Side-chain swaps in a minibinder against Azurin-2

The target is Azurin-2, a copper-containing electron-transfer protein from Alcaligenes xylosoxydans xylosoxydans.

Target sequence: AQCEATVESNDAMQYNVKEIVVDKSCKQFTMHLKHVGKMAKVAMGHNLVLTKDADKQAVATDGMGAGLAQDYVKAGDTRVIAHTKVIGGGESDSVTFDVSKIAAGENYAYFCSFPGHWAMMKGTLKLGS

The site is a largely nonpolar surface made mostly of loops, rich in methionine and alanine, with some backbone available for hydrogen bonding. The binder has 63 residues and three helices.

Starting binder sequence: QSLEEEKRAMRMEALRLFLIVRRMIRRRDAGLGTPEENEMVAGESEADAREAFEFTMRIINNF

Computed backbone of the complex, before any changes:
């Protein structure tokens, strides 16, 4: 089973996939983010932040206050399962998390916490078969 | 939290970020930026940053 997924992001504030399914045989899972655009990180930066779907809005809102230096993720936010750095055009980043941190039947979301981006840049994640 | 409260928070933070970025660009162009600031905005123009901000605002407004 493949225990990784690649998500592309761009200068039009889009991810290229809307769903990630984590095979239940995986002990660890890696999310790869690529920024295939050209714009600088400070102007059109993107990350992947993984949370329970119910926590998405609160995490994103708190992340706005954390600033770019903290990748727009509040330091010590226990609702965050995993997150990449904020990257700009032409860059990539990856994050690996223990699959034990997610449960079957629970709804998870990945989104970009760069201010305003999660209104459009979001997808679902779930533990599969 | 209502949708209008969420959109207002998004707009305010997008504006705050734009103003910070604009300040860094202007400081860089005036020779007053720190090395860290200058690196953060390397190759970025105020016009492009404004365009990105305005695009983000349109997305928020239609959310």
């Amino acid at each position: 089973a493949q225990c990784e997924a690649t998500v592309e992001s761009n200068d039009a504030m889009q991810y290229n996939v809307k769903e990630i399914v984590v095979d239940k045989s995986c002990k660890q899972f890696t999310m790869h983010l690529k920024h295939v655009g050209k714009m600088a990180k400070v102007a059109m930066g993107h990350n992947l932040v993984l949370t329970k779907d119910a926590d998405k809005q609160a995490v994103a809102t708190d992340g706005m206050g954390a600033g770019l230096a903290q990748d727009y993720v509040k330091a010590g936010d226990t609702r965050v399962i995993a997150h990449t750095k904020v990257i700009g055009g032409g860059e990539s980043d990856s994050v690996t998390f223990d699959v034990s941190k997610i449960a079957a039947g629970e709804n998870y979301a990945y989104f970009c916490s760069f201010p305003g981006h999660w209104a459009m840049m979001k997808g679902t994640l779930k533990l599969g078969s | 939290q209502s949708l209008e409260e969420e959109k207002r928070a998004m707009r305010m933070e997008a504006l705050r970020l734009f103003l910070i970025v604009r300040r860094m660009i202007r400081r860089r162009d005036a020779g007053l930026g720190t090395p860290e600031e200058n690196e953060m905005v390397a190759g970025e123009s105020e016009a492009d940053a404004r365009e990105a901000f305005e695009f983000t605002m349109r997305i928020i407004n239609n959310f």

All structures and binding outcomes here are computed, not measured. Each candidate is built from the current lead, the best design so far, and compared with it.

1. Q: What is the expected effect of E13P on binding?

A: It is expected to have essentially no effect, so the starting design remains the current lead. In helix 1, proline keeps the glutamate's contacts with target M64 and P115 and adds G116. The pose shifts, with binder F55 and I59 gaining contacts while E6, M10 and E44 lose some, and these changes may cancel out.

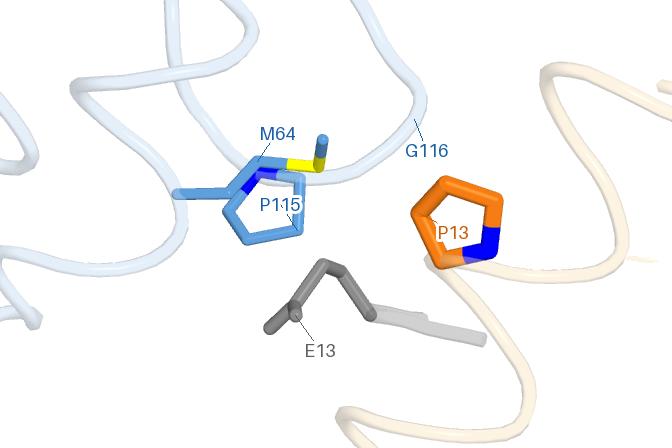
E13P beside target M64, P115 and G116, with the old side chain gray, the new one orange and target residues blue. The close-ups each come from a single predicted structure, whose polar contacts are dashed; the description keeps to bonds found in a majority of the models.

2. Q: How is binding affected by E6Q?

A: Positively, by prediction, and this candidate becomes the current lead. Both side chains rest against target Q57 from helix 1. Elsewhere, binder M10 reaches target M64, while binder E44 stops packing against target A40 and A43. A neutral amide may suit the target's glutamine better than a charged group does.

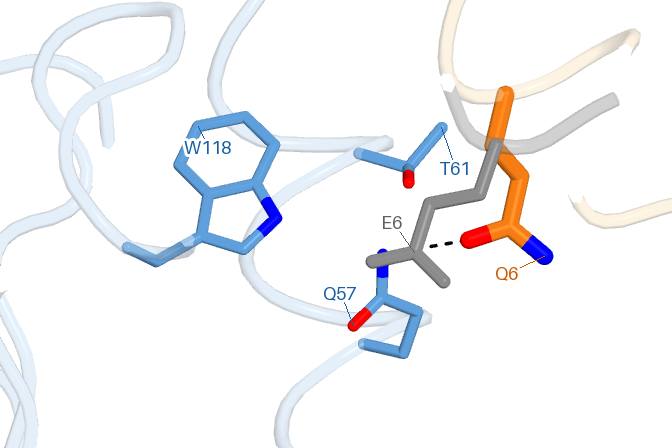
E6Q with target Q57, T61 and W118.

3. Q: Does V41F/A49W/F55I reduce the binder's affinity for the target?

A: Yes, predicted affinity drops sharply, and the swaps are discarded. In the current lead, V41 in helix 2 grazes target V42, while in helix 3 A49 grazes target M39 and F55 covers target A12, M13 and M120. The candidate cannot be placed reliably on the target. Crowding by the new rings or loss of the old one could be responsible.

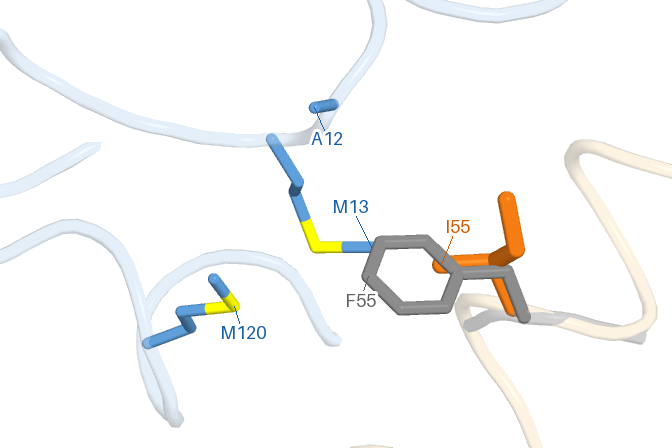
F55I laid onto the earlier design's pose, with target A12, M13 and M120.

4. Q: Is F63Q worth making?

A: Probably, yes. A gain in binding is predicted, and the swap is kept. The binder's last residue lies against target A119 both before and after, while binder I59 loses its contact with that alanine. The contacts do not explain the gain, though a polar side chain may be more comfortable at a chain end.

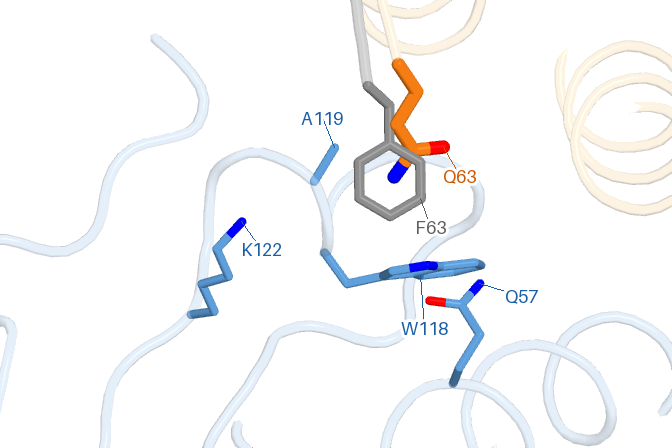
F63Q with target Q57, W118, A119 and K122.

5. Q: Following R16I, how does the binder compare with the current lead?

A: It is predicted to bind worse, so the lead stands. Arginine at this helix 1 position has no stable target partner, whereas isoleucine meets target M64. The pose shifts: binder M10 moves from target M64 to G116 and A119, and binder Q6 loses its packing and hydrogen bond with target Q57, which now bonds to binder Q1. Here the new nonpolar contact apparently fails to repay the rearrangement.

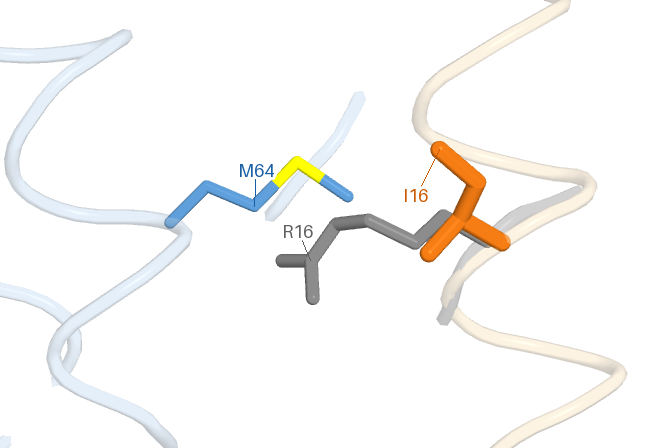
R16I near target M64, with the old binder laid onto the new pose.

6. Q: How would binding shift if the binder took on A9I?

A: It would likely weaken a great deal, so alanine stays. A9 in helix 1 only brushes target M64, and with isoleucine no dependable complex emerges. A bulky, branched side chain may not fit where the helix approaches the target.

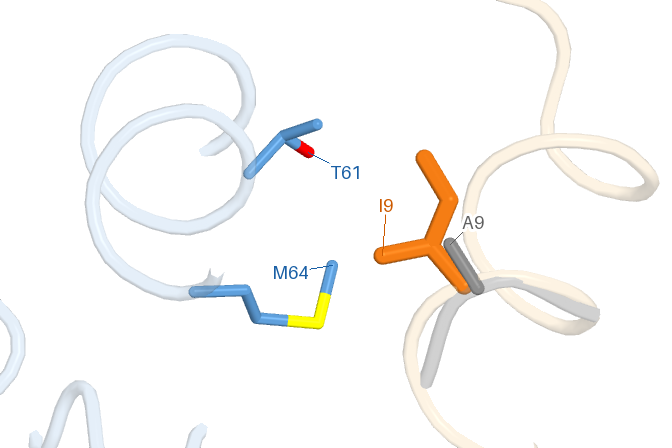
A9I laid onto the earlier design's pose, with target T61 and M64.

7. Q: What effect is I20R expected to have on binding?

A: It is expected to diminish binding greatly, and the lead is unchanged. I20 in helix 1 makes no consistent contact with the target, and the candidate has no trustworthy pose, so contacts cannot explain the loss. An indirect effect on how this version of the binder sits is possible.

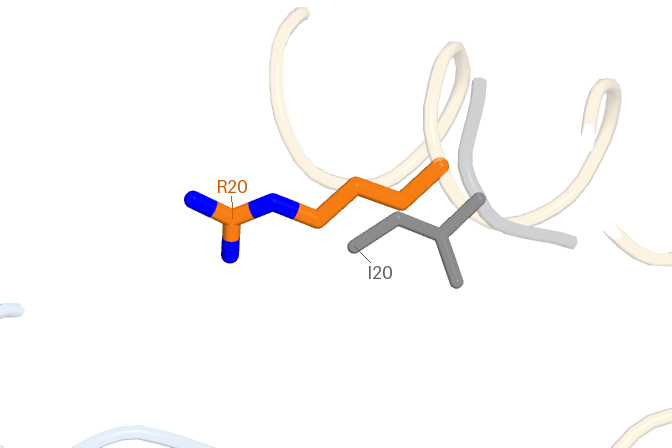
I20R, with no target residue close enough to be drawn.

8. Q: How is binding affected by L17I/M40Q/Q63N?

A: Negatively, in the prediction, and none of the swaps is kept. In helix 1, I17 retains target F114 and adds P115. Q40 in helix 2 still meets target V42, and terminal N63 still meets target A119. Binder V21 gains target A43, and binder I59 replaces T56 against target M13. Altered shape at 17 or added polarity at 40 might matter, but the contacts reveal no clear cause.

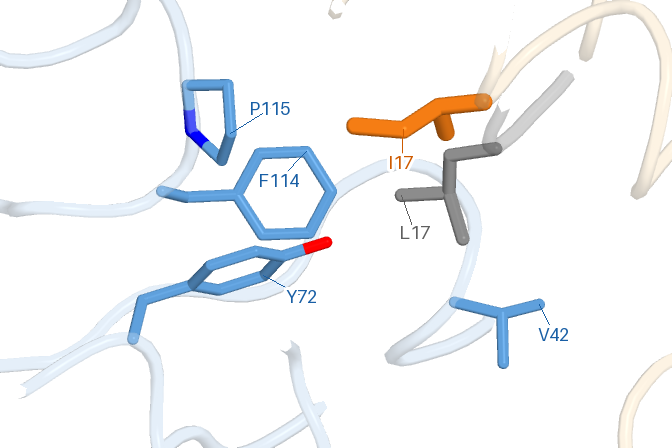
L17I with target V42, Y72, F114 and P115.

9. Q: Does L17N reduce the binder's affinity for the target?

A: Yes, a large reduction is predicted, so leucine stays. L17 rests against the ring of target F114, and with asparagine the binder finds no convincing placement. This lone swap suggests that a short polar amide is a poor substitute for leucine against an aromatic surface.

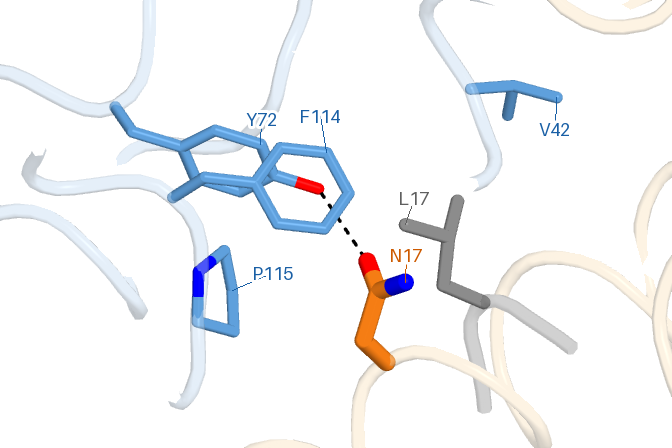
L17N with target V42, Y72, F114 and P115.

10. Q: Is R16I/I20R/F55H worth making?

A: Probably, yes. A large gain in binding is predicted, and all three swaps enter the current lead. Binder positions 16 and 20 previously lack stable target partners; now I16 lies against target M64 and R20 just reaches it. In helix 3, F55's packing against target A12, M13 and M120 gives way to H55, which meets target M39 and hydrogen-bonds to the backbone of target D11, as phenylalanine's ring cannot. The pose shifts, taking binder Q6 from target Q57 to A119, and binder M10 from target M64 to G116 and A119. R16I and I20R each hurt alone and F55H is untested alone, so the credit goes to the combination, which may support the new pose jointly.

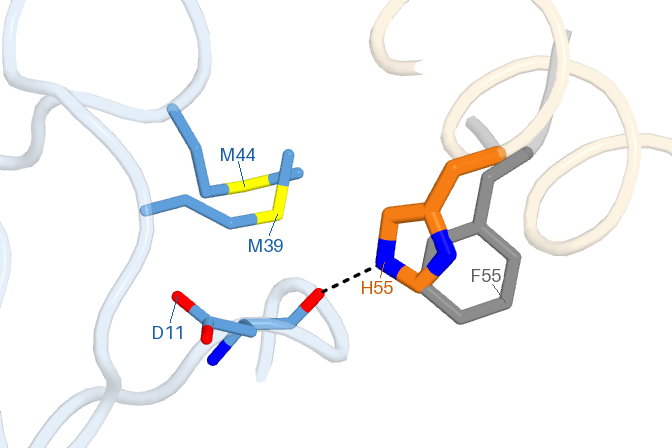
F55H with target D11, M39 and M44, the old binder laid onto the new pose.

11. Q: Following L17N/M40L/T56I, how does the binder compare with the current lead?

A: It is predicted to bind far worse and is set aside. N17 keeps target F114, adds P115 and hydrogen-bonds to Y72. L40 holds target L68 but loses A69, while I56 in helix 3 firms up threonine's faint contacts with target M13 and M44. Burying a polar amide may cost more than its hydrogen bond returns, consistent with L17N alone, although the other swaps could contribute.

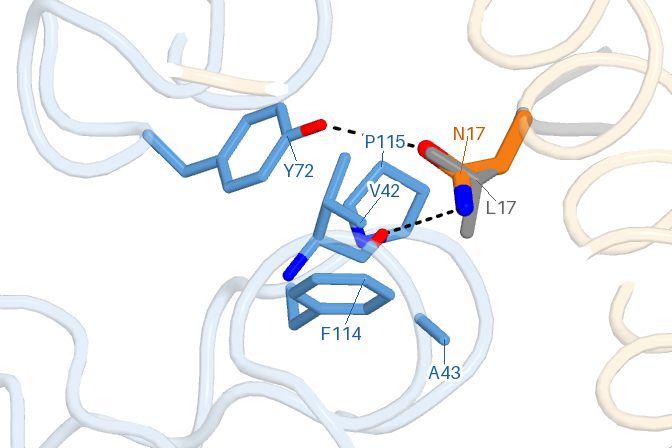
L17N with target V42, A43, Y72, F114 and P115.

12. Q: How would binding shift if the binder took on E44F?

A: It would probably not shift, and glutamate stays. This binder loop residue touches target A40, and phenylalanine extends the contact to V42 and A43. The wider nonpolar coverage brings no evident benefit, perhaps because the loop contributes little to the interface.

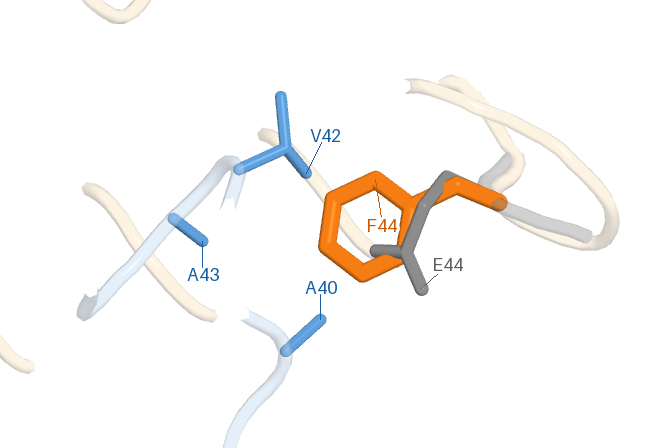
E44F with target A40, V42 and A43.

13. Q: What is the expected effect of Q6L/A52E/Q63L?

A: It is expected to diminish binding, so the lead holds. L6 and L63 keep the glutamines' contacts with target A119 and M120, respectively. In helix 3, E52 presses against target M39 and A43, which alanine only skims. Binder M10 loses target G116 and A119, and binder E13 loses its hydrogen bond to the target G116 backbone. Those losses, or a charge against nonpolar residues, may explain the decline.

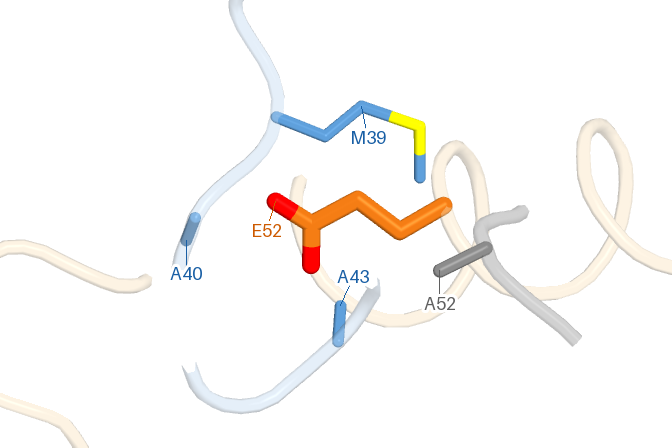
A52E with target M39, A40 and A43.

14. Q: How is binding affected by E36D?

A: It isn't, really, according to the prediction, and the swap is not kept. E36 in helix 2 scarcely reaches target A69, and the shorter aspartate has no lasting contact. With the charge preserved, so marginal a contact seems dispensable.

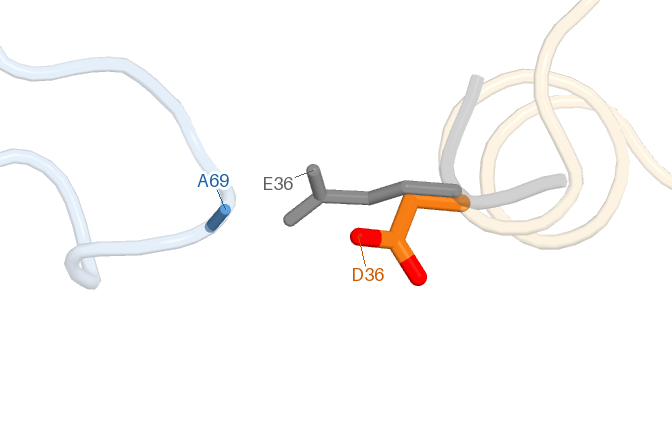
E36D with target A69.

15. Q: Does M10N/A52W/I59L reduce the binder's affinity for the target?

A: Yes, modelled affinity falls, and the swaps are dropped. In helix 1, N10 keeps target G116 and A119, adds W118 and hydrogen-bonds to the backbone of W118 and A119. W52 leans on target A43, and L59 in helix 3 keeps target A12 and M13. However, binder positions 10 and 59 both let go of target M120. Losing that nonpolar packing may outweigh the new bonds, though no single swap can be blamed.

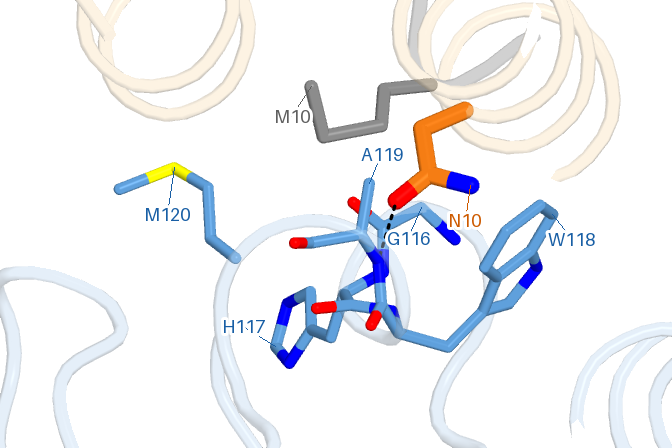
M10N with target G116, H117, W118, A119 and M120.

16. Q: Is M40V/T56Y/I60E worth making?

A: Probably not; binding is predicted to fall steeply, and the lead stays. M40 spans target L68 and A69, while in helix 3 T56 lightly touches target M13 and M44, and I60 skims target M13. The candidate yields no reliable complex. Shorter reach at 40, bulk at 56 and charge at 60 are all plausible causes.

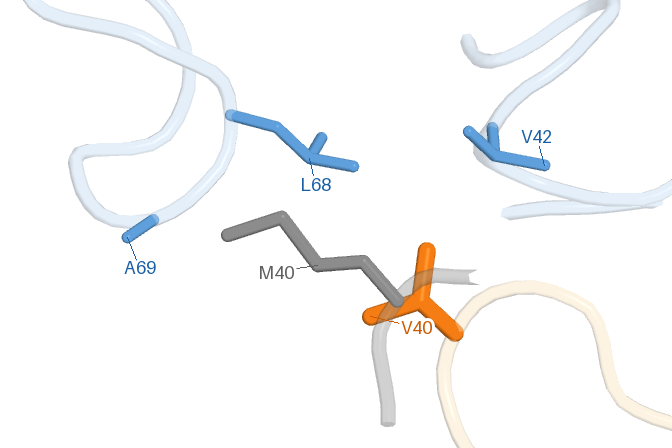
M40V with target V42, L68 and A69.

17. Q: Following Q63S, how does the binder compare with the current lead?

A: It is predicted to bind comparably, so glutamine remains. Serine preserves the contact with target M120, suggesting that the binder's end also accommodates a smaller polar side chain.

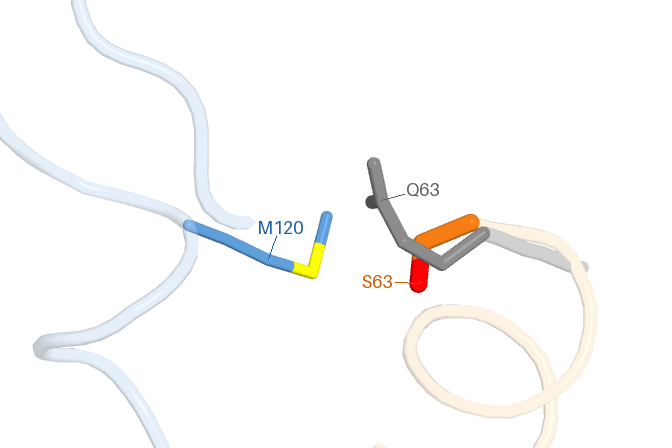
Q63S with target M120.

18. Q: How would binding shift if the binder took on V21K?

A: It would likely weaken severely, and valine stays. V21 in helix 1 sits against target V42, whereas lysine hydrogen-bonds to that residue's backbone. Binder L17 and A52 gain packing, but binder M40 loses target A69. Trading a compact nonpolar contact for a long, charged side chain probably costs more than the bond supplies.

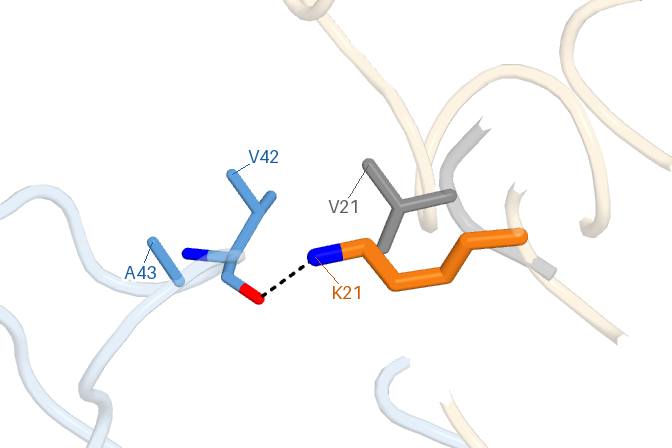
V21K with target V42 and A43.

The best design overall is candidate 10, which carries E6Q/R16I/I20R/F55H/F63Q relative to the start. It is predicted to bind far better than the starting design, with a confidently modelled interface.

Final binder sequence: QSLEEQKRAMRMEALILFLRVRRMIRRRDAGLGTPEENEMVAGESEADAREAFEHTMRIINNQ

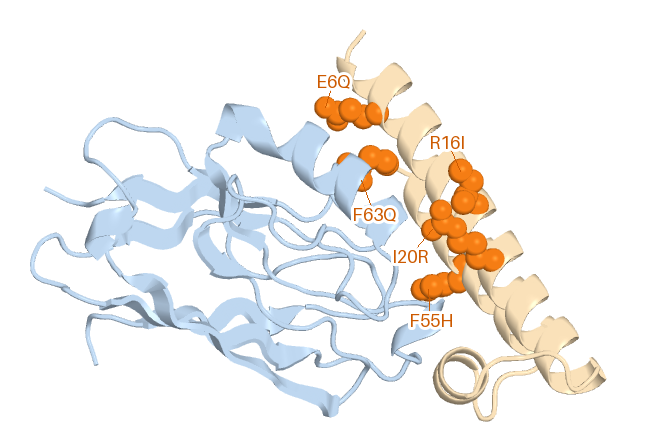
The whole final complex, with the target pale blue, the binder pale orange and side chains that differ from the start as orange spheres.

The predictions favor a binder that covers this target's nonpolar patch with medium-sized hydrophobic side chains. Helix 1 sets M10 against target G116, A119 and M120, I16 against target M64, L17 against target F114, and V21 against target V42. Helix 2 brings M40 to target L68 and A69, and helix 3 brings I59 to target A12, M13 and M120.

Around that core, binder H55 and E13 hydrogen-bond to the target backbone at D11 and G116, respectively. I16, R20 and H55 are favored as a set, since the first two lower predicted binding when introduced singly. Glutamine is preferred to glutamate at binder position 6 and to phenylalanine at 63, where serine does about as well. Binder positions 36 and 44 tolerate the swaps tried.

The predictions argue most clearly against asparagine at binder position 17, lysine at 21 and, at least in the earlier pose, isoleucine at 9. They also caution against giving up nonpolar side chains for extra hydrogen bonds: several candidates gain such bonds and still lose predicted affinity.